The binder, a nanobody, covers a surface of helices and loops on methyltransferase type 11 from Micromonosporaceae, where nonpolar side chains lie among charged ones. All structures and outcomes here are computed predictions, and none comes from an assay.

Target sequence: MTTTTGYMFDNSTDEAARQLRFLGEILDSGTRRILTEIGLRPGWKVTDLGAGAGTLTSWLADQVGPGGHVTAVDLDPRYIPAGANVTVRAGDIRTMELDGSQQAVVARLVLMHLPEREQVLAQLVHALAPGGAIVVEDWDCTWRDMIRRSPSPRATQLVEQFQECLQSFGESRGADMGWAKRAQEAMLRLGLMDVESRIESRSWYGGTGICLLHRSNSIQREPQLLEAGMTHEDLAELRQVLMDPELVLSGYLMHSTVGRRPSPA

Starting nanobody: QVQLVESGGGMVQPGGSLRLSCAASGFPVGSFDMSWVRRAPGKGPEWVSTILGYNGKTNYADSVKGRFTISRDNAKNTLYLQMNSLKPEDTALYYCAAELGFFGPVHWGQGTQVTVSS

The predicted pose of the binder on its target:
């Protein structure tokens, strides 16, 4: 039976897995640098929230070693590899209880999507052992000067229209496109110490990185993009533009915000 | 694991009614945006309706407003589409979709066939 696996609605493991792989390829190196800088070492207990494809989970499992442990949490954990020191939990972070003994908690592209983000952040702080670190990484999507090079005025128009629709779509669903800029203040209000934020972005040619992620979103969210005013022709042209090596786009600004739970004196 | 299973399709005469169901597992339907999308023979996908996870707000395509009602039952973890005053133009394969993250993949069911004919 293949009617539900038609080309436009292909949610086969290929497209879903591909999109999660694109996210890992865009983000994992920055996240690994932050985790190394906070002192990640053998023996740690670490939680990876919104683990997606599990590539960060696998790396964490290697870093903490057999004396440590990684808890990987996702609503759809099918892509997260098993491991002797990995526990995979399917669940919604808003209602899930976490062990209060974590040396680190990583939440990447999670809190920006949740209207309850500050309440969830407070709960994640209580999951930390004293001195433990929380790493919140979210994109600031309010920065819009993303086109570094465009193959045509039409390509520019299509990319800008897509971004407008995507941002409006996310906001209608309770996403906060500027939350990343406020994460540091939220951590300070919760009494976390040593709070700092790093901001990173890089450019991508058509057919790579963020361009592939945008193409995947245009496919998977076609009905909503049509509702928002893009035509079938617009979307077909956009997908060609996102594969064009003459296109250069910046990614969103990734804010990696780190804070530590105080240790008793 | 995420799974969506549609049911309730079938043949109905013009002016009739059907209720489609989408049984979800692996996530709570009340927490995520859920949509119905249809694909008529020889045509591309057409968005039908969405119910938003965080506030329950509903939206409909103009072609179905006033005739279709999207709803959910969080205790049964099931999404519904009540279709009234059906027309031959409503003949399509109807899909349930779940959006589990703004940058993440969309999950689709296998679809249920609705045929409106005399």
């Amino acid at each position: 039976m293949t009617t539900t696996t038609g080309y436009m609605f292909d949610n086969s493991t290929d497209e879903a897995a591909r999109q999660l792989r694109f996210l890992g390829e865009i983000l994992d190196s920055g996240t690994r640098r932050i985790l190394t800088e906070i002192g990640l070492r053998p023996g740690w207990k670490v939680t990876d929230l919104g683990a997606g494809a599990g590539t960060l989970t696998s790396w964490l499992a290697d870093q903490v070693g057999p004396g440590g442990h990684v808890t990987a949490v996702d609503l759809d954990p099918r892509y997260i590899p098993a491991g002797a020191n990995v526990t995979v939990r399917a669940g919604d972070i808003r209602t899930m209880e976490l062990d209060g003994s974590q040396q680190a908690v990583v939440a990447r592209l999670v809190l920006m999507h949740l209207p309850e983000r500050e309440q969830v952040l407070a709960q994640l702080v209580h999951a930390l052992a004293p001195g433990g670190a929380i790493v919140v990484e979210d994109w600031d999507c309010t920065w819009r000067d993303m086109i570094r090079r465009s193959p045509s005025p039409r390509a520019t128009q299509l990319v800008e229209q897509f971004q407008e629709c995507l941002q409006s779509f996310g906001e209608s669903r309770g996403a906060d496109m500027g939350w990343a800029k406020r994460a540091q203040e939220a951590m300070l209000r919760l009494g976390l110490m040593d709070v700092e934020s790093r901001i990173e972005s890089r450019s991508w040619y058509g057919g790579t990185g963020i361009c592939l992620l945008h193409r995947s979103n245009s496919i998977q969210r076609e009905p909503q993009l049509l509702e928002a005013g893009m035509t079938h022709e617009d979307l077909a042209e956009l997908r060609q533009v996102l594969m064009d090596p003459e296109l250069v786009l910046s990614g969103y600004l990734m804010h990696s915000t780190v804070g530590r739970r105080p240790s008793p004196a | 694991q995420v799974q969506l299973v549609e049911s309730g399709g079938g043949m109905v005469q013009p002016g009739g009614s059907l209720r489609l169901s989408c049984a979800a597992s692996g996530f709570p339907v009340g927490s995520f945006d859920m949509s119905w999308v249809r694909r008529a023979p020889g045509k591309g996908p057409e968005w039908v309706s969405t119910i938003l996870g965080y506030n329950g707000k509903t939206n409909y395509a103009d072609s179905v407003k006033g005739r279709f009602t999207i709803s959910r039952d969080n205790a049964k973890n099931t999404l519904y589409l009540q279709m009234n005053s059906l027309k031959p133009e409503d003949t399509a394969l109807y899909y349930c979709a779940a959006e589990l993250g703004f940058f993440g993949p969309v999950h689709w069911g296998q679809g249920t066939q609705v045929t409106v004919s005399s």

Numbering runs sequentially along each chain, without an antibody scheme. Each mutant is built from and compared with the reference, the best design so far.

## Position 104

Q: What does G104A, in the binder's CDR3 loop, do?

A: It is predicted to be tolerated, and the reference stays. Both residues hydrogen-bond to target R221 through the backbone, which may be why an added methyl group matters little.

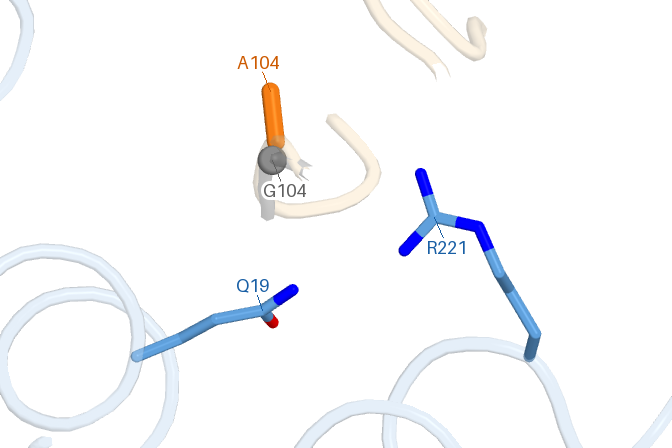
G104A near target Q19 and R221, with the old side chain gray, the new one orange and target residues blue. These views use one predicted model apiece and draw its polar contacts as dashes; the text counts only contacts that most of the models share.

## Position 102

Q: How does F102L, also in CDR3, fare?

A: The mutation is predicted to be advantageous and enters the reference. Leucine keeps phenylalanine's contacts with target L166, F169, G170 and M177 but stops leaning on H113. Its backbone hydrogen-bonds to target H113 and N217 in place of R221. The smaller hydrophobic side chain may let the loop settle better against this largely nonpolar patch.

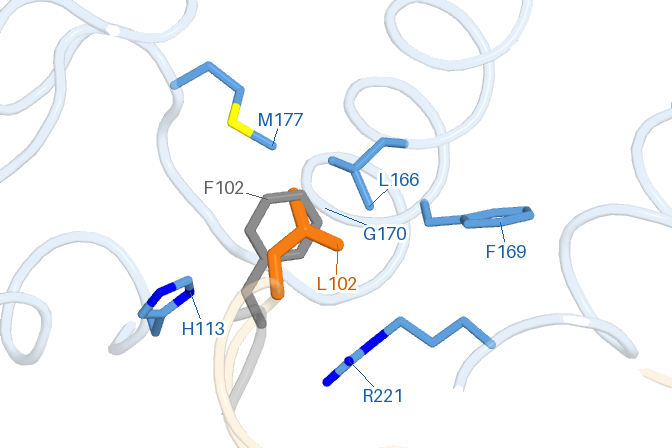
F102L with target H113, L166, F169, G170, M177 and R221.

## Positions 101 and 107

Q: What if CDR3 takes G101H and H107D?

A: Together they are predicted to be damaging. H101 keeps the backbone bond to target R221, but D107 replaces histidine's contact with target D76 by a nearby like charge. Binder L102 also loses target G170 and N217. Repulsion is plausible, though bulk at 101 could contribute.

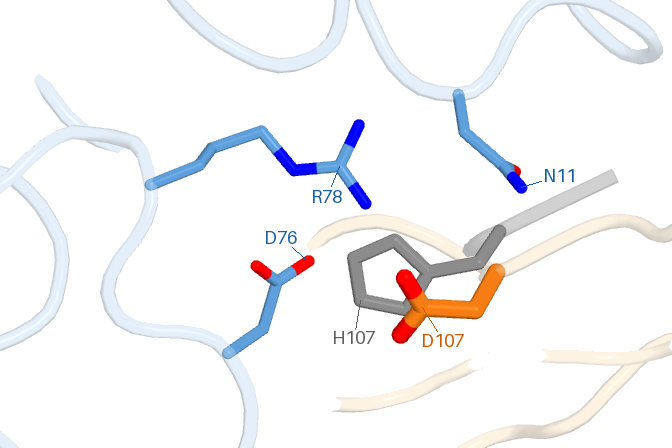
H107D near target N11, D76 and R78.

## Positions 100 and 103

Q: What follows from L100E and F103V in CDR3?

A: The predicted effect is damaging. E100 trades leucine's contact with target L75 for a backbone bond to H113. V103 still reaches target Q19, W139 and Y252 but loses M112, H113 and C141. Binder E99 also loses its salt bridge to target R221. Both mutations remove nonpolar contact, so either could be responsible.

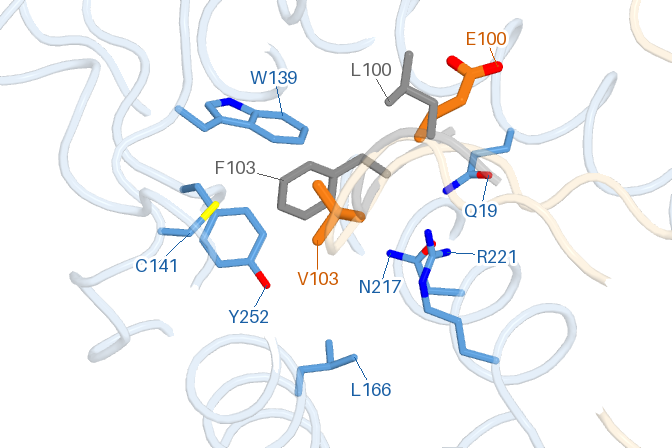
F103V and L100E with target residues including W139, C141 and Y252.

## Positions 31 and 106

Q: How does S31F in CDR1 combine with V106T in CDR3?

A: This pair is predicted to be damaging. S31 only grazes target R94, whereas F31 bonds to it through the backbone and touches D92 and T95. T106 exchanges valine's packing against target Q220 and R221 for added hydrogen bonds. The lost packing may matter, but the contacts give no clear explanation.

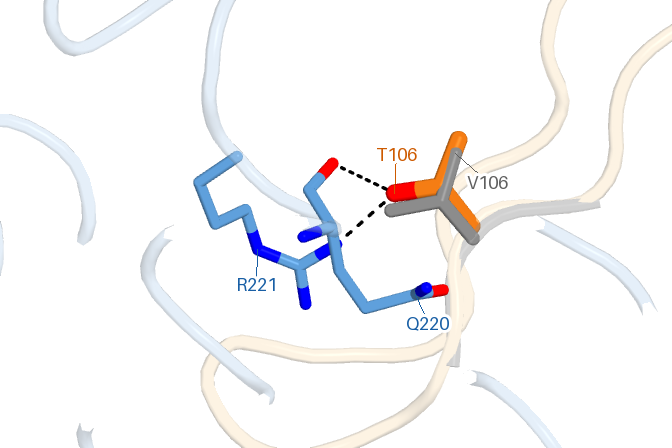
V106T beside target Q220 and R221.

## Positions 54 and 107

Q: What about Y54S in CDR2 with H107N in CDR3?

A: They are predicted to be tolerated, leaving the reference unchanged. S54 keeps target P115 but gives up R173 and G174, while N107 leaves target D76 to hydrogen-bond with R78. Gains elsewhere, including a bond from binder S35 to target R173, may offset the losses.

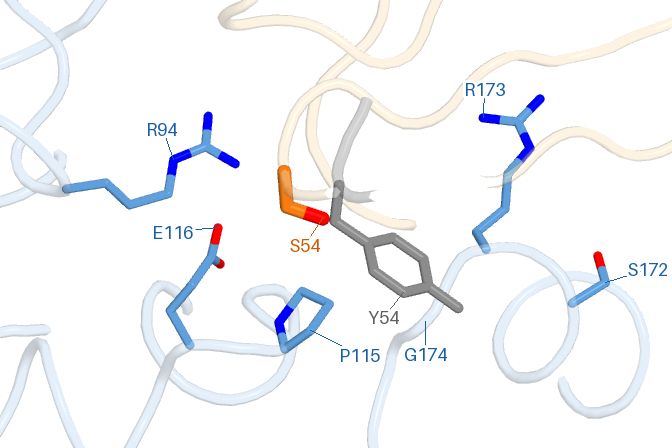
Y54S with target residues including P115, R173 and G174.

## Positions 101 and 102

Q: What happens with the adjacent CDR3 mutations G101L and L102N?

A: They are predicted to be severely damaging. The nanobody can no longer be placed reliably, so its new contacts are unknown. Asparagine may suit the nonpolar patch around target L166 poorly, and leucine may crowd the spot where glycine bonds to target R221.

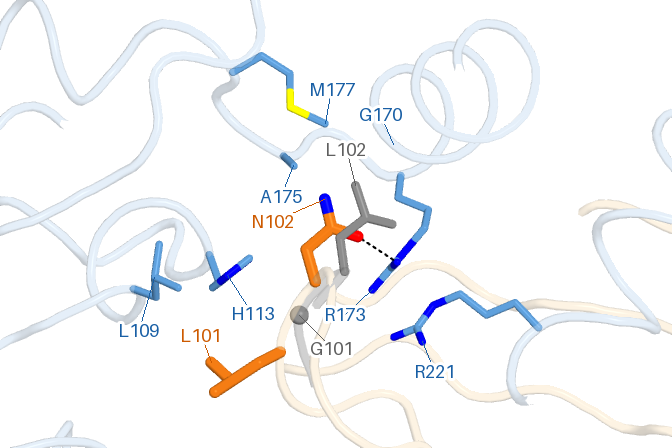
L102N and G101L with target residues including H113, M177 and R221.

## Positions 103 and 106

Q: How does CDR3 respond to F103L with V106D?

A: The combination is predicted to be very damaging, and the modelled binding position is uncertain. It removes the ring that meets target W139 and Y252 and puts a charge where valine rests against target Q220 and R221. Either change could unseat the loop.

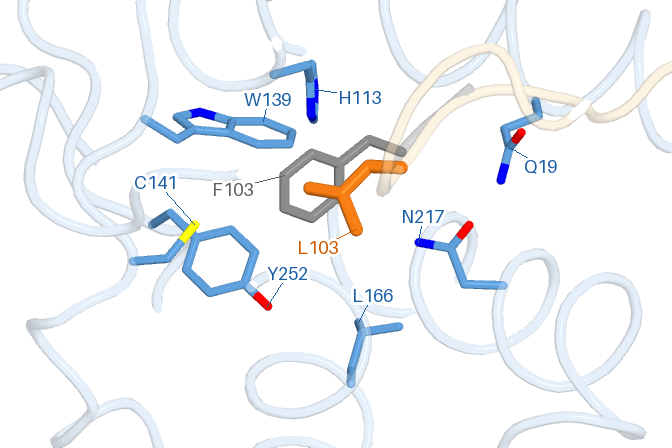
F103L with target residues including W139, C141 and Y252.

## Positions 33 and 102

Q: What comes of D33E in CDR1 and L102K in CDR3?

A: A damaging effect is predicted. E33 preserves the salt bridge to target R173. K102 touches target H113 and bonds to R221 but abandons L166, F169, G170 and M177. A charge mismatched to that patch seems the likelier cause, although neither mutation is tested alone.

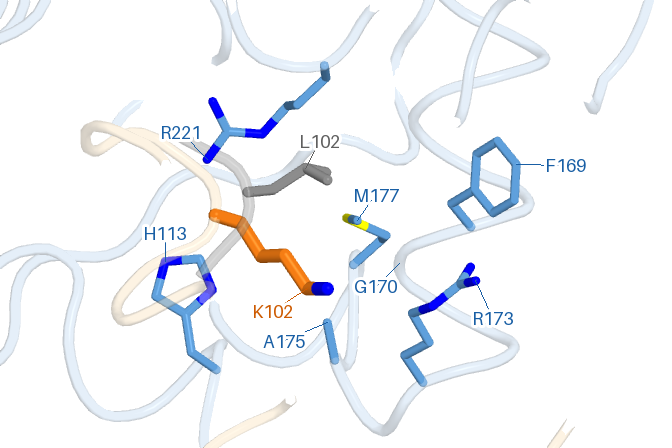
L102K with target residues including H113, F169 and M177.

## Positions 102 and 106

Q: Where do L102D and V106S, both in CDR3, lead?

A: They are predicted to be highly damaging, with no dependable arrangement of the complex. Small polar side chains probably cannot replace leucine against target L166 and M177, or valine against target Q220 and R221, though their effects cannot be separated.

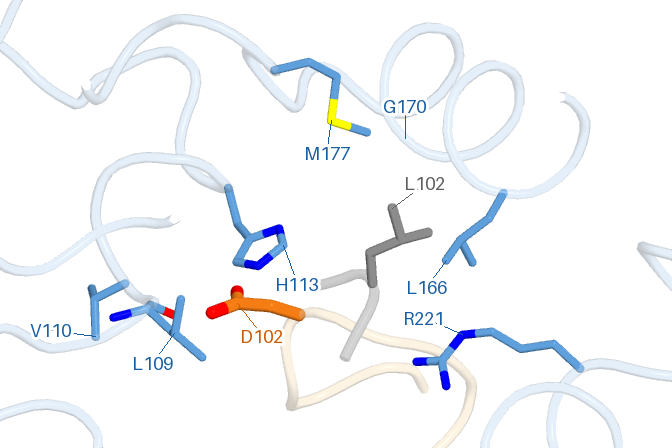
L102D laid onto the reference's pose, with target residues including H113, L166 and M177.

## Positions 32 and 106

Q: What do F32L in CDR1 and V106I in CDR3 do?

A: The pair is predicted to be tolerated and is not carried forward. L32 still touches target L75, and I106 keeps valine's contacts with target Q220 and R221. Staying hydrophobic appears sufficient here.

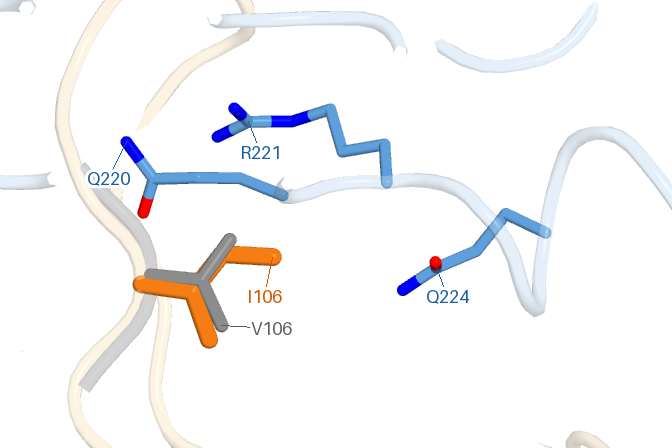
V106I beside target Q220, R221 and Q224.

## Positions 53 and 100

Q: How do G53S in CDR2 and L100Y in CDR3 fare?

A: They are predicted to be strongly advantageous, and both join the reference. Where glycine has no stable contact, S53 hydrogen-bonds to target R94. Y100 keeps leucine's contact with target L75 and extends to L114. Elsewhere, binder V2 gains a backbone bond to target R78, while binder F103 loses target H113. The new bond at 53, the broader ring at 100 or both may explain the gain.

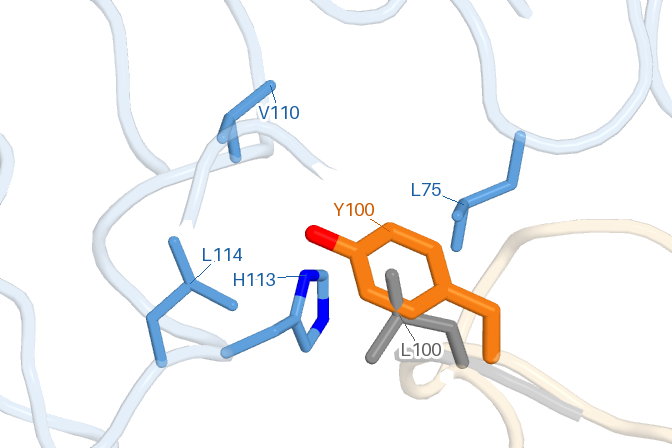
L100Y with target L75, V110, H113 and L114.

## Positions 26 and 104

Q: What is the effect of G26V in CDR1 with G104Q in CDR3?

A: The effect is predicted to be advantageous, making this mutant the reference. G26 brushes target L75, V26 has no lasting contact, and Q104 retains the backbone bond to target R221. Binder S31 gains target L75, while binder V2 loses target D76 and R78. These shifts do not explain the improvement.

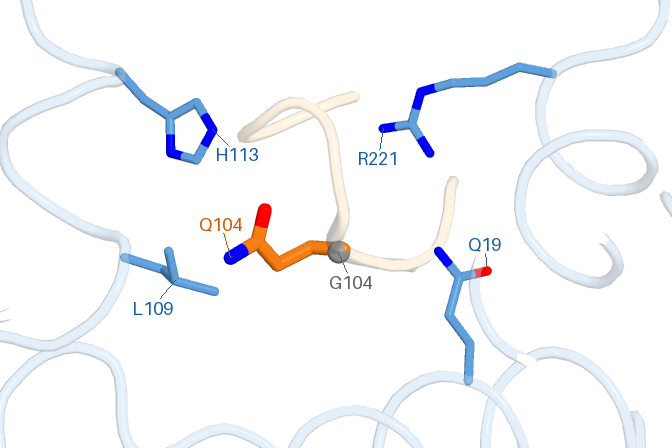
G104Q near target Q19, L109, H113 and R221.

## Positions 32 and 102

Q: What if F32Y in CDR1 accompanies L102D in CDR3?

A: This is predicted to be severely damaging. Y32 keeps its contact with target L75. D102 gains a salt bridge to target R173 and a hydrogen bond to G170, but loses leucine's packing against L166, F169, G170 and M177. The polar bonds probably fail to repay that loss, though F32Y may share the blame.

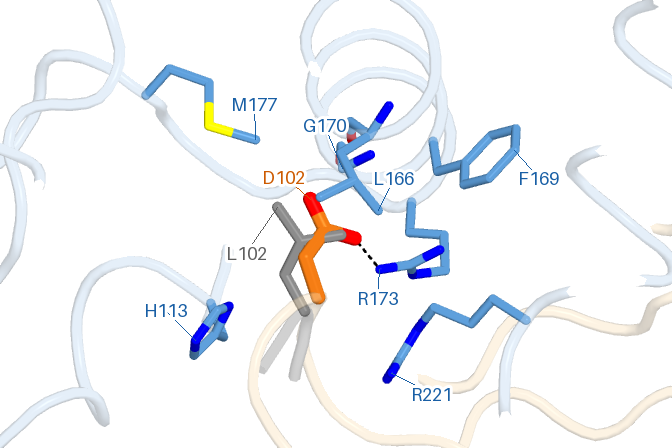
L102D with target residues including L166, G170, R173 and M177.

## What the target wants

The best design carries G26V, G53S, L100Y, F102L and G104Q, and is predicted to be far better than the start.

Its sequence: QVQLVESGGGMVQPGGSLRLSCAASVFPVGSFDMSWVRRAPGKGPEWVSTILSYNGKTNYADSVKGRFTISRDNAKNTLYLQMNSLKPEDTALYYCAAEYGLFQPVHWGQGTQVTVSS

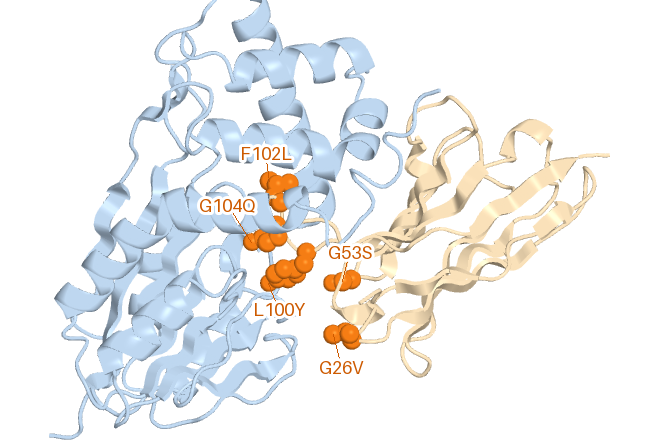
The final complex, with the target pale blue, the binder pale orange and side chains that differ from the start as orange spheres.

The predictions favor an interface centered on a largely hydrophobic CDR3. Leucine at binder 102, facing target L166, F169 and M177, is the only gain isolated by a single mutation. Paired mutations suggest phenylalanine at 103 against target W139 and Y252, valine or isoleucine at 106 against target Q220 and R221, and tyrosine at 100 by target L75 together with serine at 53 by target R94.

Binder 101 and 104 hold target R221 through their backbones. Glycine is the safest choice at 101, while 104 accepts larger residues. Around them, the modelled complex pairs binder D33 and E99 with target R173 and lays framework residues P45, W47 and W108 against target P223.

The predictions argue against polar or charged side chains at binder 102 and 106, smaller ones at 103, and an acid at 107 beside target D76, although each warning rests on double mutants.